User: The target is 5-hydroxyisourate hydrolase from Propionibacteriales.

Target sequence: MTMSVSSRVVDATSGAPAVGVAVSLWESAAIEGEAPAEGAWTLLSQGHSQADGTVESWAVRQGIYRLVFAIGAWWAQCGMPTVYPEAVVTFSVTDPGTHCHVTLLVSPYAYTATVTTERPVE

Starting minibinder: NEKEVYVLTIFIYKPGLTSKEIKAQLEAWKNVFEEEGISLDDYKEVLEEYAEAFEEVADESEEWREIYEIVEEELEDLN

Folding the sequences together gives this model.
């Protein structure tokens, strides 16, 4: 019955965990009979990637979400400024019992997001 | 459990991005998929989607064509 979202950030230049990346989860405010509008997002949770690059799992409900990764600030702390102030991954969570895991692979010039969904069967 | 994998990649690259840099990105990405327990077949499927996307823009610049060719080469190496 529980639905959840977790994430992980990896430094593409080394393959090592990206530690201390600020990550926030936002929920769309769209409700029945209303399409989401830009700026109609509610901050649900926030944290930082841990020593292994992971961000703890956050409980969610059926809806549309954004994970925002503050990779610009992170790269700046590493002495490598980038044109990306942030990476944003927008996704939906639909089926009961679904766990969504978002892995962000970052470099100074590109990022890749992988969304893996997993739900119980039987 | 039932597991599905979806991938979104956003490339913003500097002028003069080298094929060596692109290959390093792909290798790091492959290693992440292996660590996440994502199958090689799923990784190949994502690369096929990339190849299709870059093929559509490959004629717009030499850099886009080079990226397309590198992705196709990676697919061949996986077969």

Expert: All structures and outcomes here are computed, and none is measured experimentally.

User: How does the first trial, Val7→Phe/Glu36→Pro, fare?

Expert: It underperforms in silico, and no reliable complex emerges. The binder's Val7 rests on target Thr114, while its helical Glu36 pairs with target Arg8 and hydrogen-bonds to His101 and Thr103. Proline cannot supply those bonds and may disrupt the helix, though phenylalanine could share the blame.

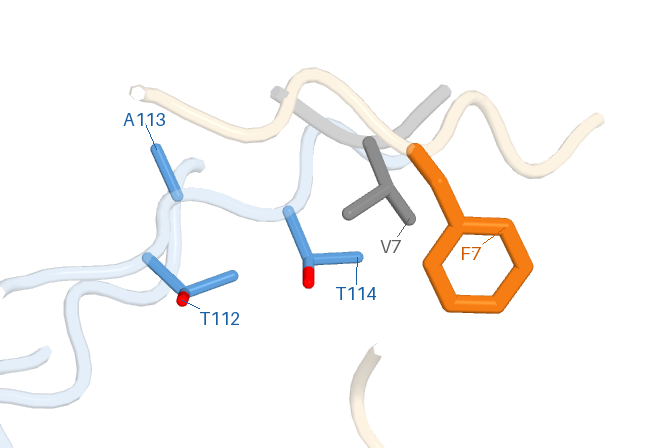
Val7→Phe by target Thr112, Ala113 and Thr114, with the old side chain gray, the new one orange and the target blue. Throughout, dashed lines are the polar contacts of just the one model drawn; the text follows the consensus of the predictions, so the two can differ.

User: What about Glu2→Asp/Glu4→Met/Ile10→Val?

Expert: These are predicted to be tolerated, so the starting design remains the template. Binder Asp2 loses the salt bridge to target Arg119, but positions 2 and 4 keep their backbone bonds, which need no particular side chain. Binder Val10 stays against target Tyr111 and adds a backbone bond to it.

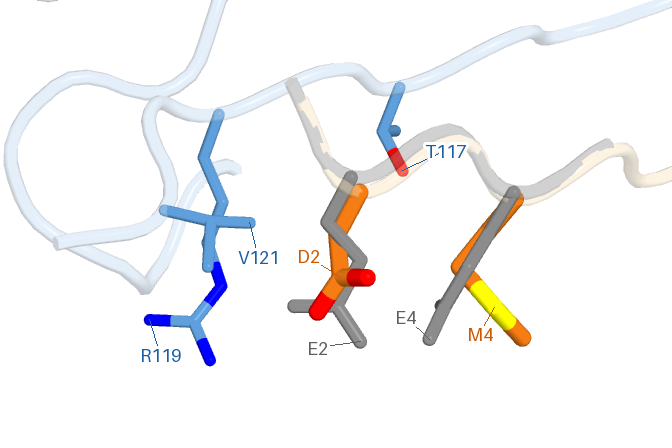
Glu2→Asp/Glu4→Met with target Thr117, Arg119 and Val121.

User: And Lys14→Ile/Ala28→Met/Ile38→Leu?

Expert: That comes out behind in the prediction, with no dependable placement of the binder. Its Lys14 originally meets target Tyr109, Ala28 sits against Leu105, and Ile38 grazes Thr114 and Thr116. Methionine may crowd alanine's spot, but the cause is not isolated.

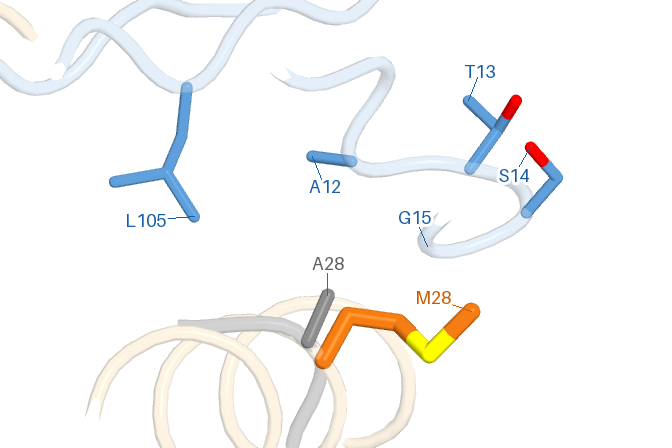
Ala28→Met near target Ala12, Gly15 and Leu105.

User: What does Asn1→Ser/Lys3→Arg/Ile12→Val do?

Expert: The prediction is essentially unchanged, and the template stays. Binder Ser1 only brushes target Glu118 and Arg119, where asparagine packed. Binder Arg3 keeps target Thr116, and Val12 keeps Tyr84 while adding Val83, as suits conservative changes.

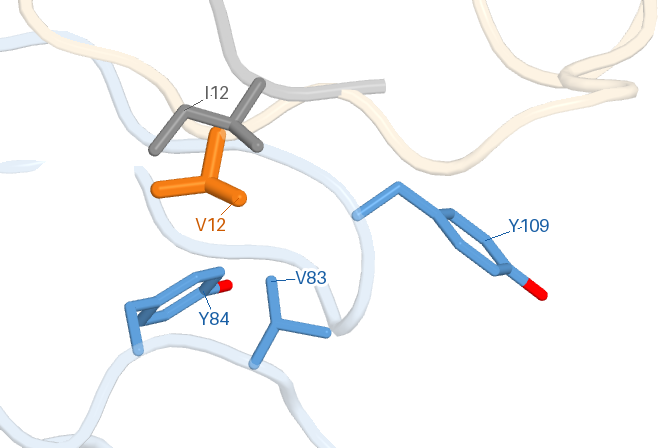
Ile12→Val beside target Val83, Tyr84 and Tyr109.

User: How about Gln25→His?

Expert: It draws level in silico and is not kept. This helix position trades a hydrogen bond with target Ser107 for one with Thr112, and the ring lies against Ala12 and Leu105.

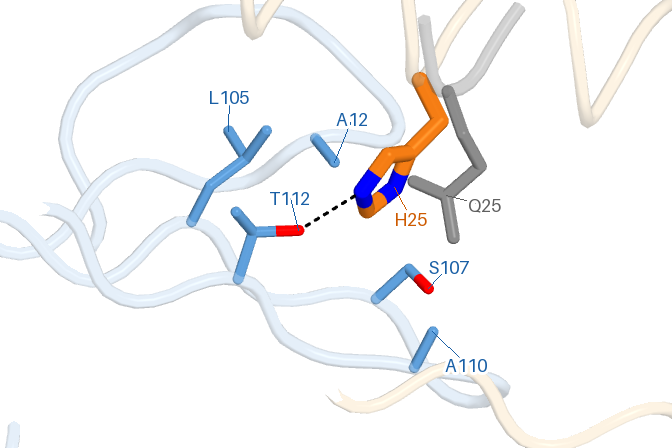
Gln25→His among target Ala12, Leu105, Ser107 and Thr112.

User: What happens with Lys3→Tyr/Val7→Asn/Val32→Trp?

Expert: The design is predicted to bind more weakly, and its position is uncertain. The binder's Lys3 and Val7 lie against target Thr116 and Thr114, and its Val32 against Val10 and Thr103. Tryptophan may be too bulky there, or asparagine may weaken the strand.

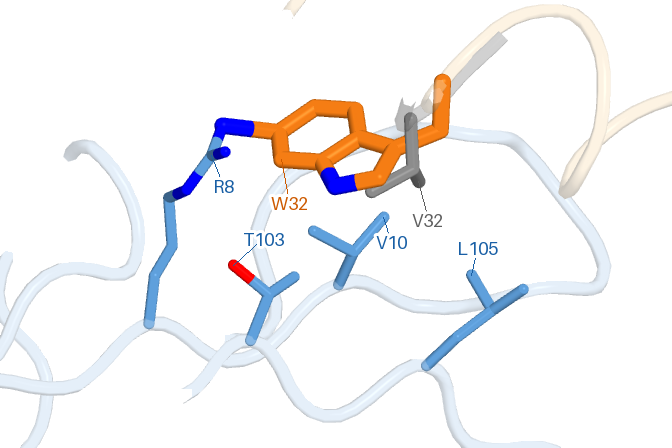
Val32→Trp facing target Val10, Thr103 and Leu105.

User: And Ala28→Ser?

Expert: It is predicted to be tolerated, without displacing the template. The small helix residue leaves target Leu105 and hydrogen-bonds to the backbone of Ala12 and Gly15, apparently an even exchange.

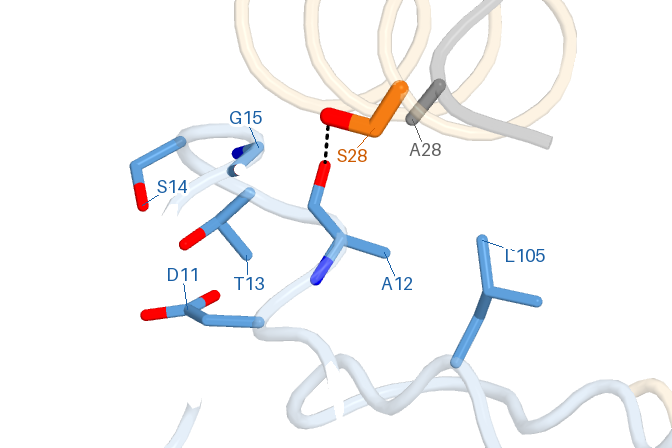
Ala28→Ser near target Ala12, Gly15 and Leu105.

User: What of Lys14→Ala/Gly16→Gln/Val32→Ile?

Expert: This comes out ahead in the prediction and becomes the template. In the binder's loop, Ala14 gives up target Tyr109 and Gln16 takes it over. Binder Ile32 keeps target Val10 and Thr103, perhaps filling the space better, and binder Glu21 gains a hydrogen bond to Ser107. No single change can be credited.

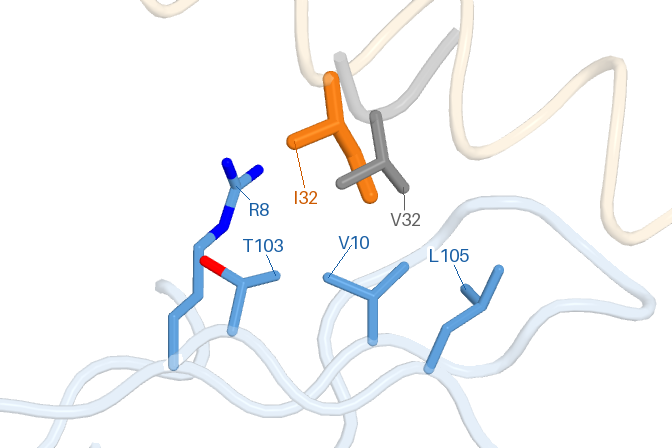
Val32→Ile against target Val10, Thr103 and Leu105.

User: How does Ile12→Asn/Gln25→His do?

Expert: It is predicted to bind far more tightly, and both changes join the template. Binder Ile12 only skims target Tyr109 and Ala110, whereas Asn12 hydrogen-bonds to Tyr84 and pairs with the Tyr111 backbone. Binder His25 keeps glutamine's contacts with target Leu105 and Ser107, adds a bond to Thr112, and nestles against Ala12, Ala110 and Tyr111.

The binder's strand now pairs two residues further along the target than at the start, putting its Glu4 opposite Arg119. Histidine alone was neutral earlier, so the gain may need asparagine or the combination.

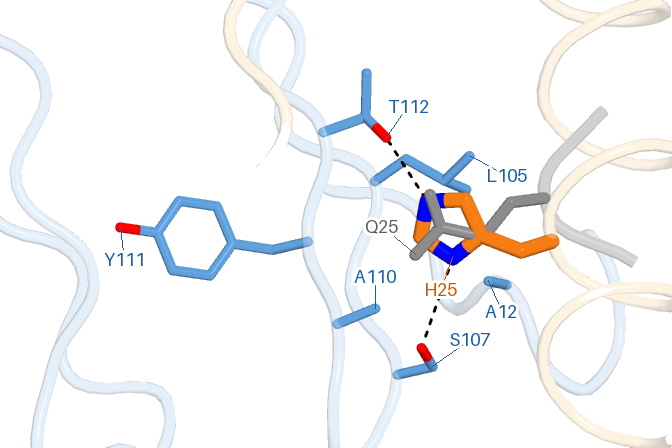
Gln25→His with target Leu105, Ser107, Tyr111 and Thr112.

User: And Leu8→Lys?

Expert: It makes little computed difference, and leucine stays. Either residue bonds to target Val115 through the strand backbone, which probably explains the tolerance.

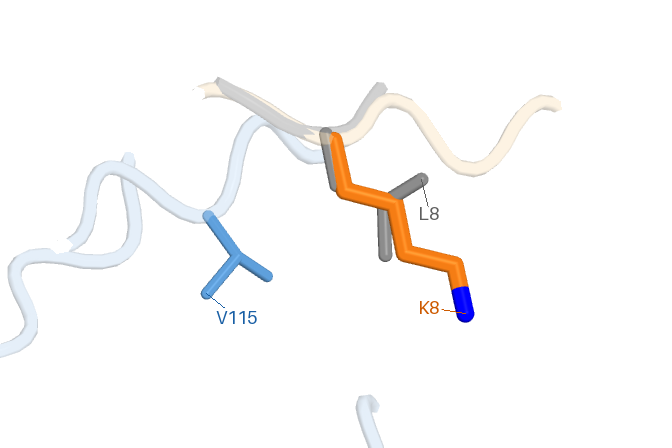
Leu8→Lys opposite target Val115.

User: What about Gln16→Arg/Glu21→Met?

Expert: The pair is predicted to be very damaging. Binder Arg16 still lies on target Tyr109, but Met21 loses glutamate's hydrogen bonds to Ser107 and the backbone of Tyr109 and Ala110. Losing that polar anchor is the likelier cause.

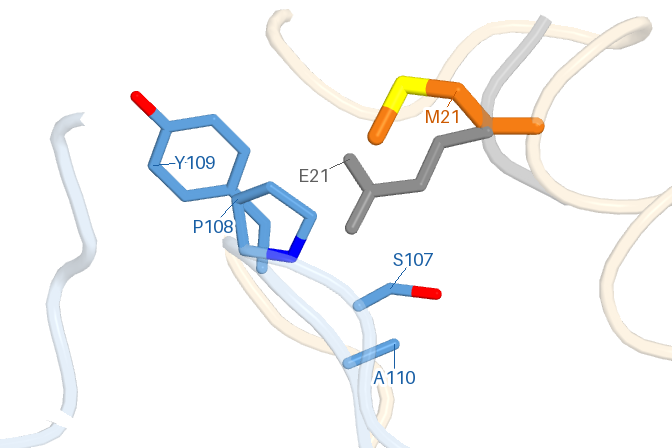
Glu21→Met by target Ser107, Tyr109 and Ala110.

User: What comes of Asn12→Val/His25→Leu?

Expert: It falls far behind in the prediction, with no trustworthy binding arrangement. These greasy side chains cannot reproduce the bonds from binder Asn12 to target Tyr84, or from His25 to Ser107 and Thr112. Either loss could matter.

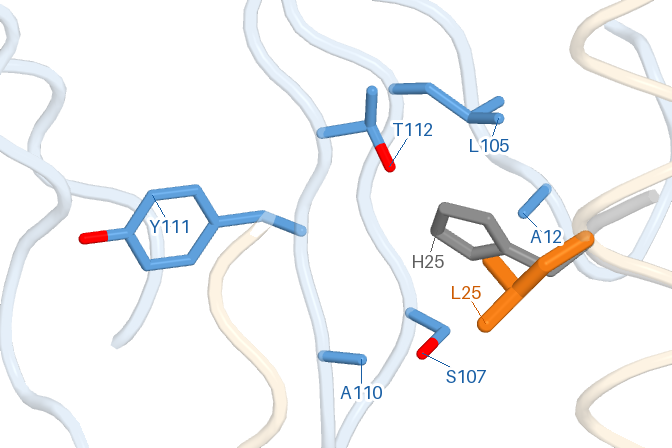
His25→Leu among target Leu105, Ser107, Tyr111 and Thr112.

User: How does Glu2→Gln/Tyr6→Phe/Glu21→Arg fare?

Expert: It underperforms badly in silico. The strand slips back to its starting alignment, with binder Gln2 pairing with target Arg119 instead of Val121, and Phe6 with Val115 instead of Thr117. Binder Arg21 touches target Tyr109 but loses glutamate's hydrogen bonds, again suggesting that they matter.

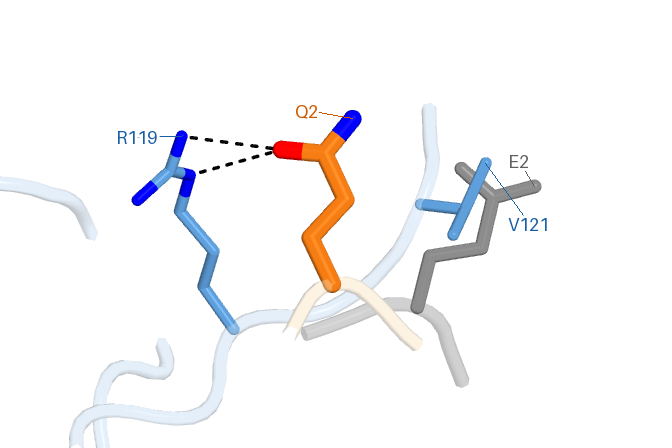
Glu2→Gln near target Arg119 and Val121, with the old binder overlaid on the new pose.

User: And Ile38→Leu by itself?

Expert: It is predicted to be advantageous and enters the template, despite belonging to a losing set earlier. Both loop side chains merely graze target Thr114 and Thr116, so direct contact does not explain it. The effect may be indirect, as binder Trp29 gains a hydrogen bond to target Thr114 and Phe33 settles against it.

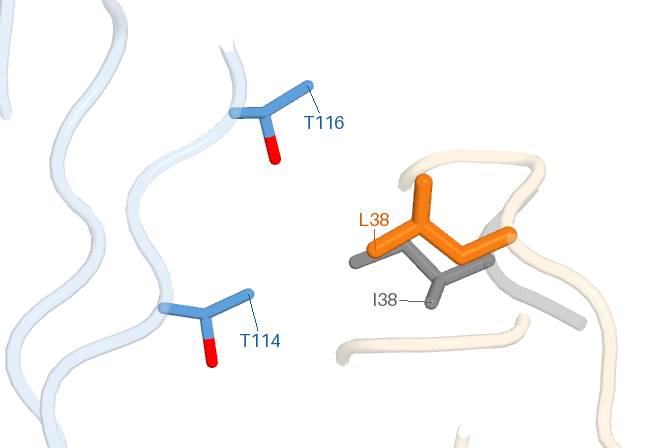
Ile38→Leu near target Thr114 and Thr116.

User: What about Tyr6→Lys/Leu17→Phe/Ala24→Lys?

Expert: Predicted binding is weaker. Binder Lys6 keeps the backbone bond to target Thr117 but brings positive charge near Arg119. Binder Phe17 moves from target Tyr109 to Ala110, and Lys24 reaches Thr13, where alanine skimmed Ala12. Binder Glu21 also loses its hold on target Tyr109, so repulsion is only one possible cause.

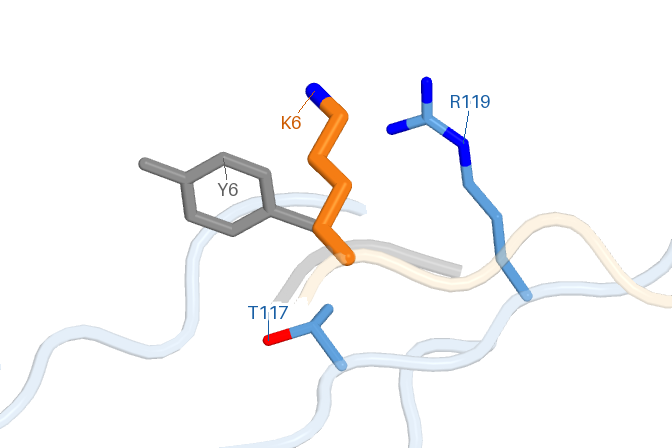
Tyr6→Lys beside target Thr117 and Arg119.

User: What does Phe11→Ser do?

Expert: It comes out far behind in the prediction. The binder's phenylalanine rests on target Thr112, while serine hardly reaches it or Tyr111. This strand position probably needs bulk, which may also support the binder's own fold.

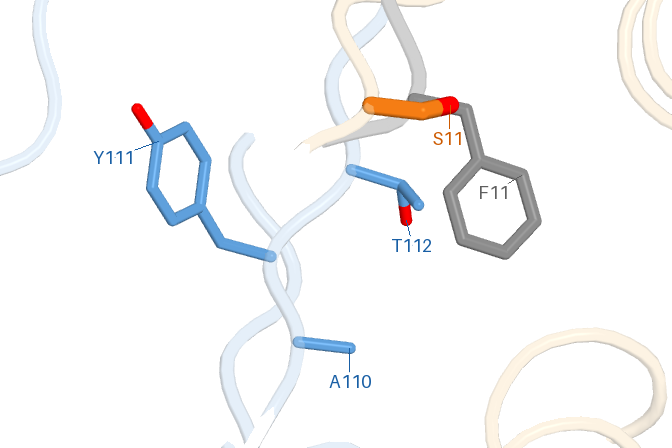
Phe11→Ser with target Ala110, Tyr111 and Thr112.

User: And Tyr13→Phe?

Expert: It underperforms by a wide margin in silico. Binder Tyr13 only brushes target Tyr84, Tyr109 and Ala110, and phenylalanine actually packs against Ala110, so these contacts do not explain the drop. Binder Glu21 loses its bond to the target's Tyr109 backbone, hinting that the hydroxyl helps organize this region.

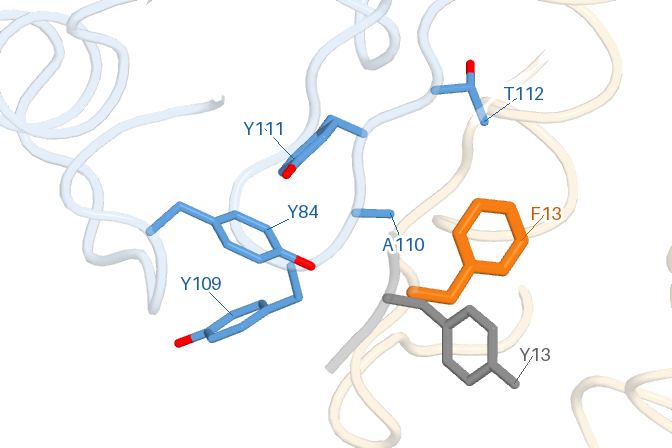
Tyr13→Phe near target Tyr84, Tyr109 and Ala110.

User: Which design is best overall, and what does this target want?

Expert: The best carries Ile12→Asn/Lys14→Ala/Gly16→Gln/Gln25→His/Val32→Ile/Ile38→Leu. It is predicted to bind far more tightly than the starting design, with a confidently modelled interface.

Final sequence: NEKEVYVLTIFNYAPQLTSKEIKAHLEAWKNIFEEEGLSLDDYKEVLEEYAEAFEEVADESEEWREIYEIVEEELEDLN

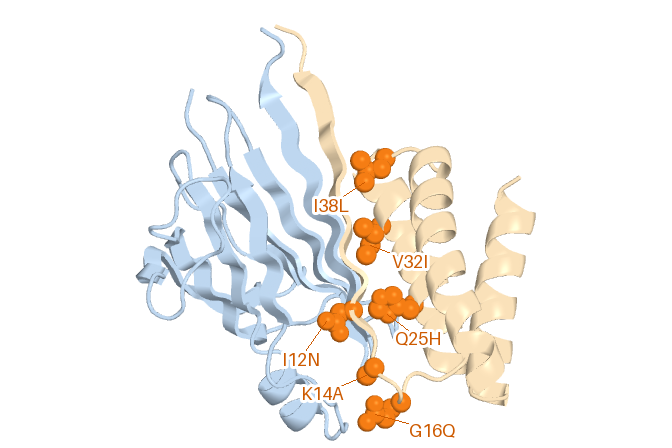
The final complex, target pale blue and binder pale orange, with changed side chains as orange spheres.

The predictions favor a binder strand paired along target Tyr109 to Val121, with a helix alongside. Some backbone-paired positions, such as binder 8, accept different chemistry, but binder 11 favors a bulky ring against target Thr112, and 13 favors tyrosine.

They also favor well-placed polar groups on the binder: Asn12 at target Tyr84, Glu21 at the Tyr109 and Ala110 backbone, and His25 between Ser107 and Thr112. The binder's helix covers target Leu105, Val10 and Thr114 with Trp29, Ile32 and Phe33, and offers Glu35 and Glu36 to Arg8. Leucine is preferred just beyond it, at 38.

The predictions argue against shrinking binder Phe11 or removing Tyr13's hydroxyl. On evidence from combined changes only, they also disfavor replacing Glu21, making 12 and 25 both greasy, bulky residues at 28 or 32, proline at 36, and positive charge at 6 near target Arg119.